# Side-chain changes in a minibinder against a Neisseria adhesin

Target sequence (the adhesin, possibly a single domain of it): MIAACATHIPASGFYADESYAKRSEGYDWVGIDIAQIDREHYRVTVNSRSDTNRPTCSGNFTARVVGRDTLQVDSEQGPFQLVFGKDSLTIDSEEDDRILYYFCRGGASLIGEYHKFR

Starting binder, 94 residues: DDDDDDDDDESKELNRLFERIHLFFDIFLERLSEILRKIMKKLLKYLKEELGVSEEEVKKLRRKFKFALRKIQKKIRNLFNKFMRKLEQEFRSQ

A model of the two together, with the target as the first chain:
Amino acid sequence: MIAACATHIPASGFYADESYAKRSEGYDWVGIDIAQIDREHYRVTVNSRSDTNRPTCSGNFTARVVGRDTLQVDSEQGPFQLVFGKDSLTIDSEEDDRILYYFCRGGASLIGEYHKFR
Amino acid sequence: DDDDDDDDDESKELNRLFERIHLFFDIFLERLSEILRKIMKKLLKYLKEELGVSEEEVKKLRRKFKFALRKIQKKIRNLFNKFMRKLEQEFRSQ
Repeated sequence: MIAACATHIPASGFYADESYAKRSEGYDWVGIDIAQIDREHYRVTVNSRSDTNRPTCSGNFTARVVGRDTLQVDSEQGPFQLVFGKDSLTIDSEEDDRILYYFCRGGASLIGEYHKFR
Repeated sequence: DDDDDDDDDESKELNRLFERIHLFFDIFLERLSEILRKIMKKLLKYLKEELGVSEEEVKKLRRKFKFALRKIQKKIRNLFNKFMRKLEQEFRSQ
């Protein structure tokens, strides 16, 4: 890793909402997998439970580093950001949050805080 | 020409019923979410324009509302899924 561009974003990780711990009880969960592609880019994958129910949210994106703790996804439906903290990430949008519902069903969204599980 | 298995047909009909119930709930919850988001936007506009709440405080409230709405939607979904899992298990009894 090049030390001159130090960030607070891990090279890889899996983050999920609070329902993930109860996934065996049939709780509906959303998870965010990140994997660094290169110095400035990450693969971001949105997963949800994949049993007999239809997935609540899904997506596969290339994101770019736009700050020390921030990745930006420039999807065809518009941009959104992942903001990283200690063992967590948060997704929100200040202006137009329709994109955060676009990748989900049943009124679900990507909005919220996700905690690191791996 | 009745080659169908009666047990198989009953099981398939039950699965179709539960799929329709899940679909209805998805549509219902999506519509509820849309309505609540519209109400949130109108409330925040009112706070800003009529009560003089600052733009910075409106931004904080908007974020809190969105996070709360997501938690509420997820709780409703999880309660529904838990109920349906038990119901489906009982109907498929043995």

The binder lays two helices across a site built largely from loops. Helix 1 faces target R54, Y101 and the R105–G107 loop. Helix 2 passes target D92, D97 and I111 on its way to D17, Y27 and D28. All structures and binding effects described here are computed, not measured. Each round tests substitutions together on the current lead, which is the best design so far and initially the starting binder.

## Charged contacts along both helices

Round 1 introduces L29G, R63E and F67M, which seem, in the model, to hurt binding. Binder F67 packs against target T90, D92, I111 and G112, whereas methionine keeps only G112. At position 63, a salt bridge to target D92 becomes a meeting of like charges, and glycine at 29 all but loses target G106. Any of these could contribute.

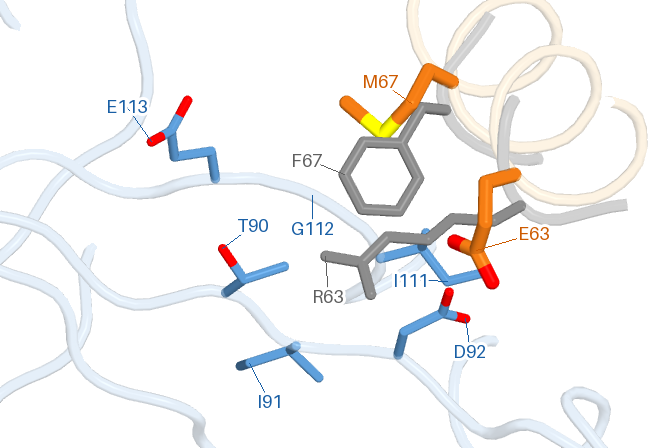
Binder F67M and R63E near target T90, D92, I111 and G112, with old side chains gray, new ones orange and target residues blue. The close-ups each come from a single predicted structure, whose polar contacts are dashed; the text follows the consensus of the predictions, so the two can differ.

In round 2, D26S, E30D and Q73M leave predicted binding about as it is. Serine at 26 trades salt bridges with target R54 and R105 for a hydrogen bond to the G106 backbone. The shorter acid at 30 gains backbone bonds to target G106 and G107, while methionine at 73 loses one to G106. Gains and losses may cancel, and the current lead stays.

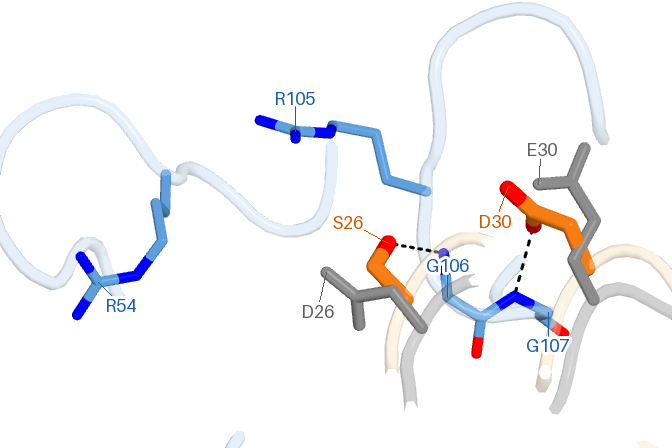
Binder E30D and D26S near target R54, R105, G106 and G107.

The round 3 variant, with D26Y, R37N and K74V, is predicted to bind far more weakly than the current lead. Tyrosine at 26 forfeits both salt bridges, and asparagine at 37 hydrogen-bonds to target Y101 where arginine packed against it. Valine at 74 supplies neither lysine's salt bridge to target D17 nor its bond to the D28 backbone. Since round 2 tolerates losing the bridges at 26, suspicion falls more on 37 and 74.

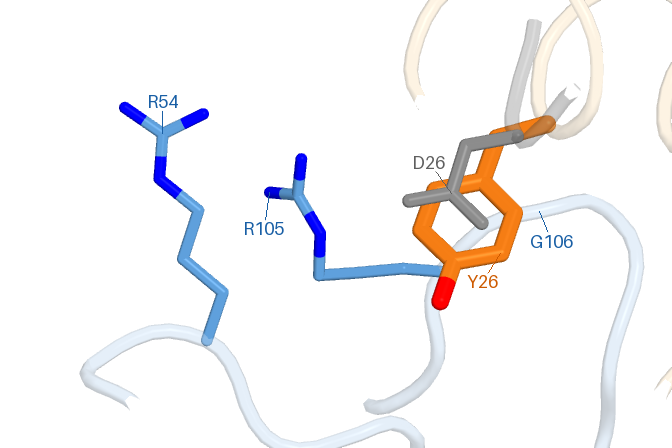
Binder D26Y near target R54, R105 and G106.

Round 4 changes the binder by D26N, K66Y and N81P, and the computed result is impaired binding. Position 26 again loses its bridges. Tyrosine at 66 contacts target D97 and I111 but gives up lysine's salt bridges to D92 and D97. Proline at 81, lacking a backbone NH, may also strain helix 2.

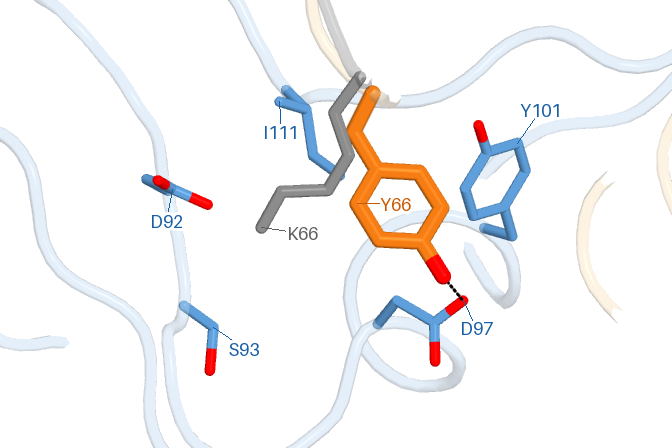
Binder K66Y near target D92, S93, D97 and I111.

After L23E, R63G and K74Q in round 5, modelled binding remains comparable, and the current lead stays. Glutamate at 23 makes no lasting contact. Glutamine at 74 hydrogen-bonds to target D17, S19 and the D28 backbone, suggesting that a neutral donor can stand in for lysine. Glycine at 63 loses the bridge to target D92, so that loss alone probably does not explain round 1.

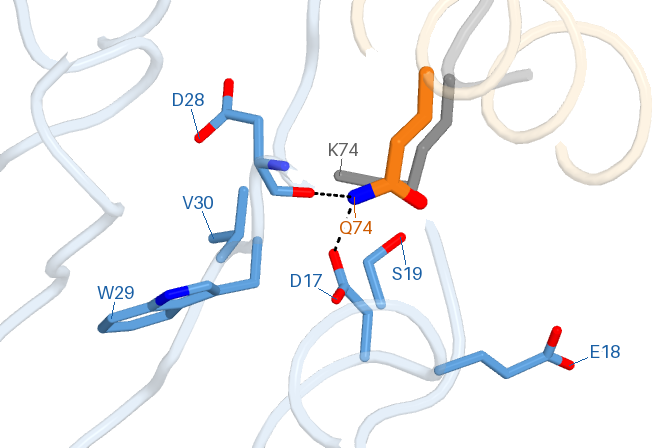
Binder K74Q near target D17, S19 and D28.

## The glycine loop and the surface around target D28

Round 6 brings E30D, K41D and R77I, which are predicted to help binding. Aspartate at 30 again bonds to the backbone of target G106 and G107, which glycine's lack of a side chain leaves accessible. Isoleucine at 77 packs against target D28, as arginine did. Position 41, previously out of contact, puts a like charge near target D97, yet binder R62 gains a bridge to that residue. E30D also appears in the neutral round 2, so it cannot take sole credit. All three substitutions are carried forward.

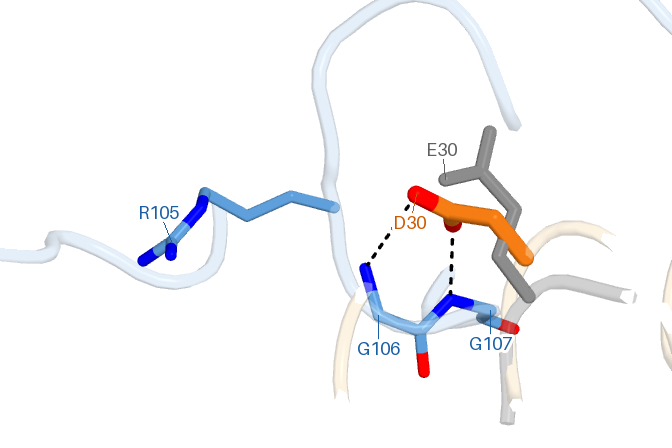
Binder E30D near target R105, G106 and G107.

In round 7, D26F, L29M and S33V leave computed binding essentially unchanged and are not kept. Phenylalanine at 26 replaces salt bridges with packing on target R105 and G106, methionine at 29 retains G106, and valine at 33 settles against target Y101 and G107. Nonpolar contact may offset the lost charge pairs.

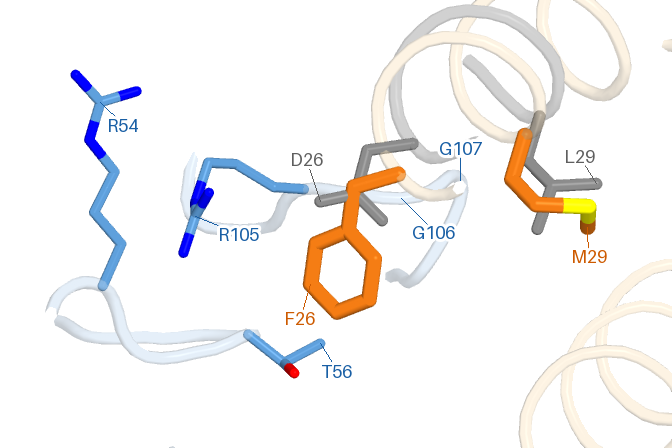
Binder D26F and L29M near target R54, R105, G106 and G107.

Set against the current lead, the round 8 variant with H22L, R37Q and R85F is expected to bind more weakly. Position 22 still only grazes target R54, and glutamine at 37 still packs on target Y101. The clearest loss is at 85, where arginine bonds to the backbone of target E25 and G26 and phenylalanine finds no stable partner.

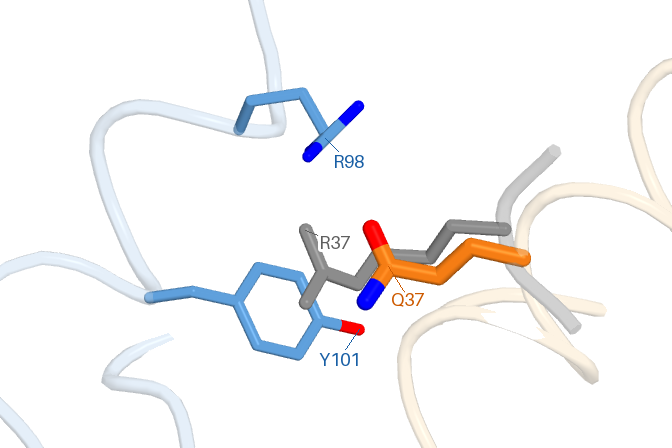
Binder R37Q near target R98 and Y101.

Round 9 applies L23A, L29Q and I77A, and predicted binding suffers. The alanines at 23 and 77 hardly reach target R54 and D28, respectively, where the larger side chains packed. Glutamine at 29 keeps target G106 but is more polar than leucine. Reduced nonpolar contact is a plausible cause.

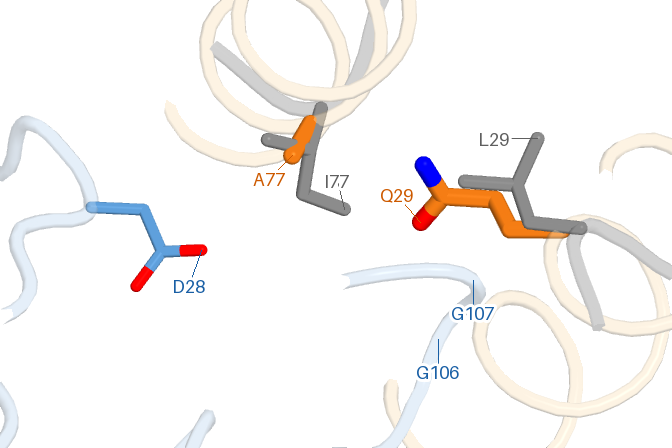
Binder L29Q and I77A near target D28, G106 and G107.

With L23D, M40K and L69I in round 10, modelled binding stays comparable, as isoleucine at 69 brushes target Y101 just as leucine did and two salt bridges appear. Aspartate at 23 pairs with target R54 instead of packing on it, and lysine at 40 pairs with D97, which methionine scarcely reached. Such pairs may only repay the cost of shedding water. The current lead stays.

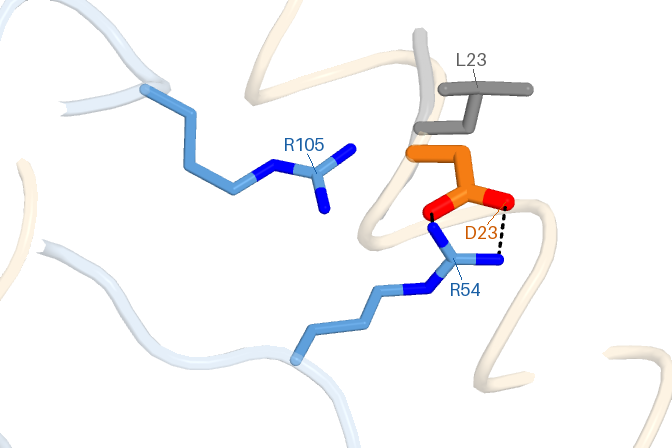
Binder L23D near target R54 and R105.

Round 11 combines D30E, Q73A and N81V, which appear in the calculation to hurt binding. Restoring glutamate at 30 removes the backbone bonds to target G106 and G107. Alanine at 73 loses glutamine's bond to G106 and its packing on target A108, while position 81 stays marginal. Both helices thus loosen their hold on one loop, which probably explains the decline.

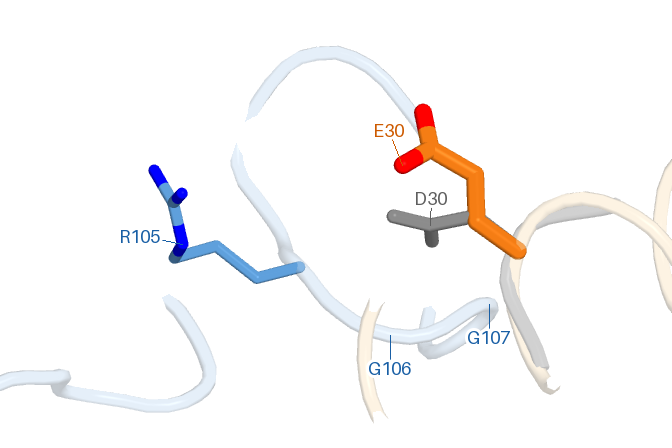
Binder D30E near target R105, G106 and G107.

## Around target D97, Y101 and I111

In round 12, K66E, L69E and R70H greatly weaken predicted binding. No reliable bound arrangement emerges, so the new contacts are unknown. In the current lead, binder K66 pairs with target D92 and D97, L69 skims target Y101, and R70 engages target E18 and the I111 backbone. Replacing two cations and adding two acids plausibly sets the binder against this acidic surface.

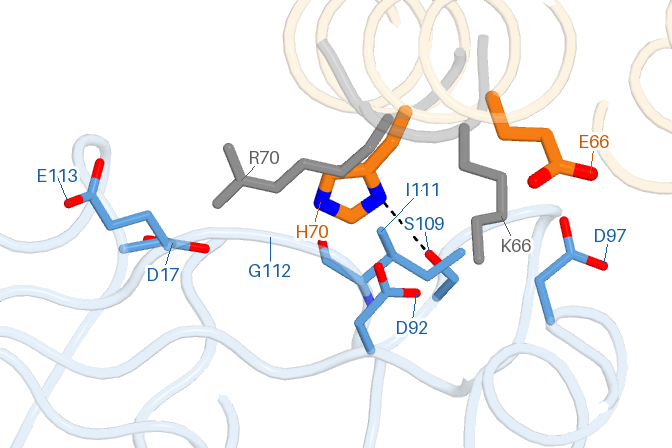
Binder K66E and R70H, shown with target D17, D92, D97 and I111.

Round 13's variant, with R37Y, K38R and M40N, is predicted to bind about as well as the current lead, which stays. Tyrosine at 37 preserves arginine's packing on target Y101, adds a hydrogen bond to it, and reaches D97 and R98. Position 38 remains out of contact, and 40 loses only a glancing touch on target D97. A large polar aromatic seems acceptable at 37.

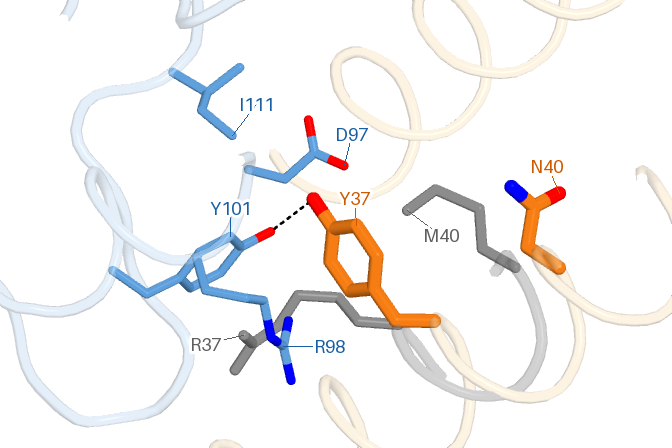
Binder R37Y and M40N near target D97, R98 and Y101.

Round 14 makes L23I, R37E and R70I, and a large impairment follows in the model. Positions 23 and 37 lose target R54 and Y101, respectively. Isoleucine at 70 packs on target I111 but cannot reproduce arginine's backbone bond or its bridge to E18. Binder D30 also loses its loop bonds. Both rounds replacing R70 fare very poorly, although neither isolates it.

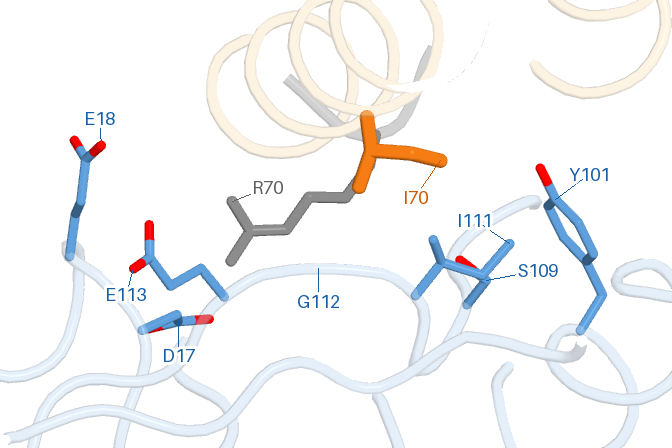
Binder R70I near target D17, E18, S109 and I111.

After K66L, N81L and K82L in round 15, predicted binding improves. Leucine at 66 surrenders lysine's salt bridges but keeps its packing on target D97 and I111, and binder R70 gains bonds to target Y114 and the S109 backbone. Leucine at 81 packs on target D28 and R49, which asparagine only grazed, while 82 stays out of contact. Better packing and leucine's preference for helices may both contribute. Charge at 66 is apparently dispensable, so its loss alone is unlikely to explain round 4. All three leucines enter the current lead.

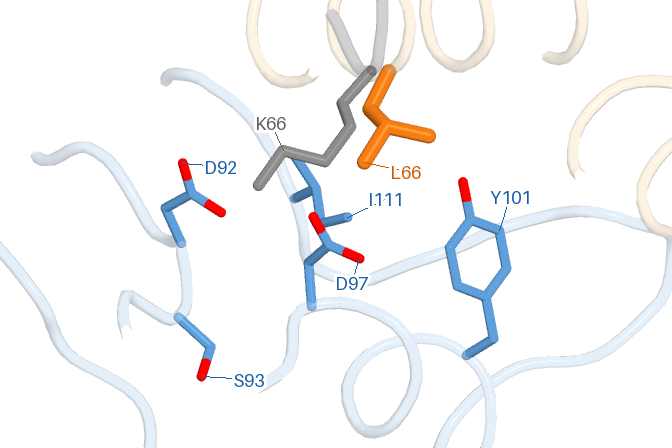
Binder K66L near target D92, S93, D97 and I111.

Round 16 introduces L29M, R37M and L69I, which seem to hurt modelled binding. Positions 29 and 69 keep their contacts, and methionine at 37 retains target Y101 while adding R98. Elsewhere, binder R70 loses its bond to target S109, amid other small shifts. The contacts offer no clear explanation, though L29M and L69I each occur in earlier neutral rounds, pointing tentatively to R37M.

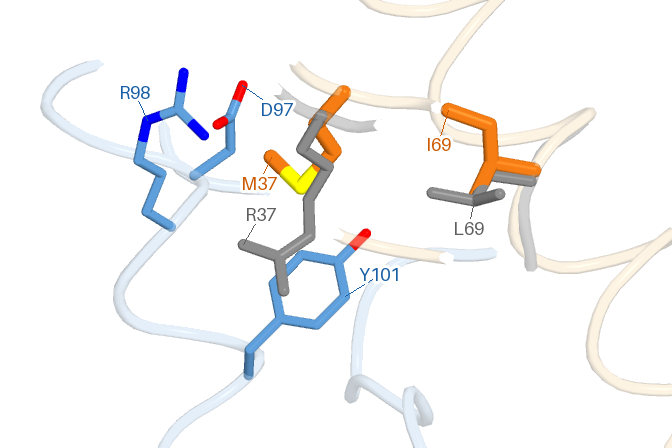
Binder R37M and L69I near target D97, R98 and Y101.

## Helix 1 and the basic edge of the site

In round 17, D4V, E19D and L23D leave expected binding much as it is and are not retained. Position 4 makes no lasting contact either way. Positions 19 and 23, previously marginal, both form salt bridges with target R54, and 23 also pairs with R105. As in round 10, extra charge pairs here bring no evident benefit.

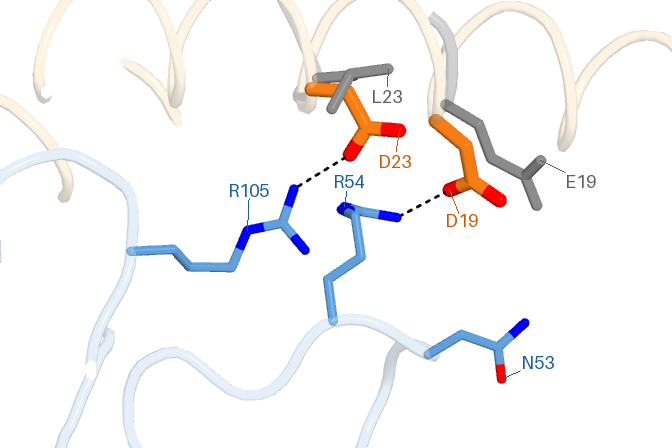
Binder L23D and E19D near target N53, R54 and R105.

The round 18 variant, carrying H22E, R37M and I77W, is predicted to bind more weakly than the current lead. Glutamate at 22 gains a bridge to target R105, and methionine at 37 keeps Y101. Tryptophan at 77 packs on and hydrogen-bonds to target D28, but binder K74 loses its bridge and packing there. The bulky ring may crowd K74, though R37M is again a suspect.

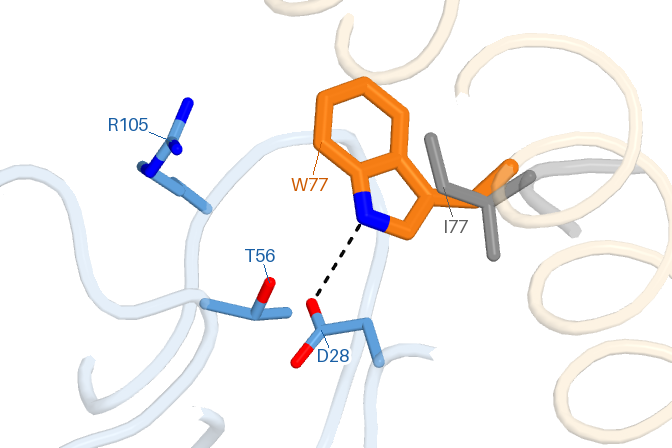
Binder I77W, shown with target D28, T56 and R105.

Round 19 changes the binder by E19D, L29M and K38E, with no net effect on computed binding. Position 19 shifts its faint contact from target N53 to T52, methionine at 29 packs on target G106 like leucine, and 38 remains out of contact. The current lead stays.

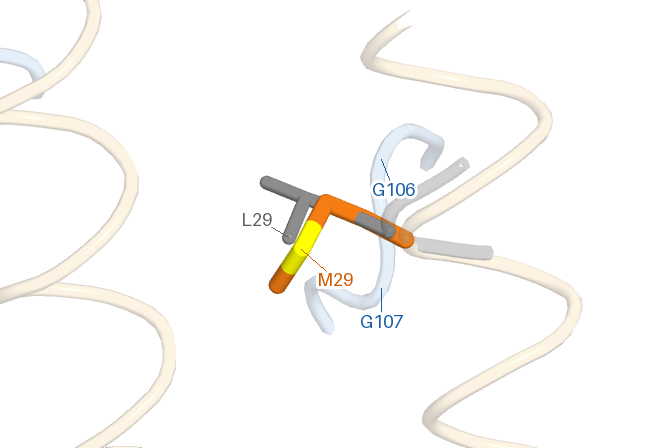
Binder L29M near target G106 and G107.

## What this target wants from a binder

The best design overall comes from round 15 and carries E30D, K41D, R77I, K66L, N81L and K82L. It is predicted to bind better than the starting binder, with a confidently modelled interface.

Final sequence: DDDDDDDDDESKELNRLFERIHLFFDIFLDRLSEILRKIMDKLLKYLKEELGVSEEEVKKLRRKFLFALRKIQKKIINLFLLFMRKLEQEFRSQ

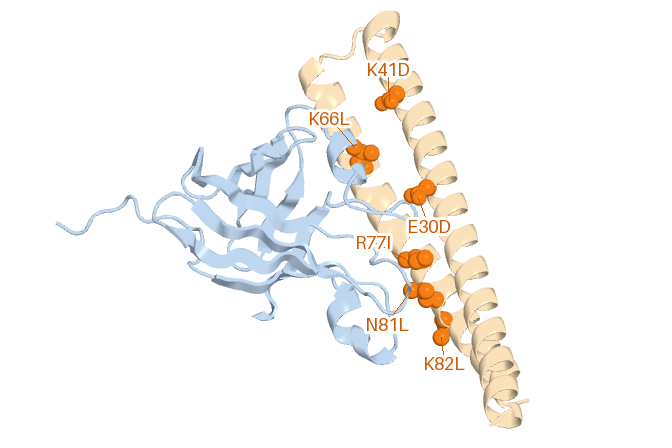
The whole final complex, with the target pale blue, the binder pale orange and side chains that differ from the start as orange spheres.

Because substitutions come in groups, preferences at single positions remain inferences. On helix 2, the predictions favor arginine at 70, pairing with target D17 and bonding to S109, I111 and Y114. Beside it, binder F67 and L66 provide nonpolar packing around target I111, while binder R62 and R63 meet target D97 and D92. Further along, they favor a long hydrogen-bond donor at 74, medium aliphatic side chains at 77 and 81 against target D28, and arginine at 85 for the backbone of target E25. Binder N78 bonds to target S19 and D28 but is never varied.

At the target's glycine loop, the predictions favor backbone bonds from binder D30 and Q73, with leucine or methionine at 29. Binder position 37 does best with arginine or tyrosine against target Y101, whereas position 26 tolerates serine or phenylalanine in place of aspartate.

The same predictions argue against acids at binder positions 63, 66 and 69, replacement of R70, proline within helix 2, and shrinking side chains that pack against the target. Additional salt bridges to target R54 and R105 offer no predicted advantage.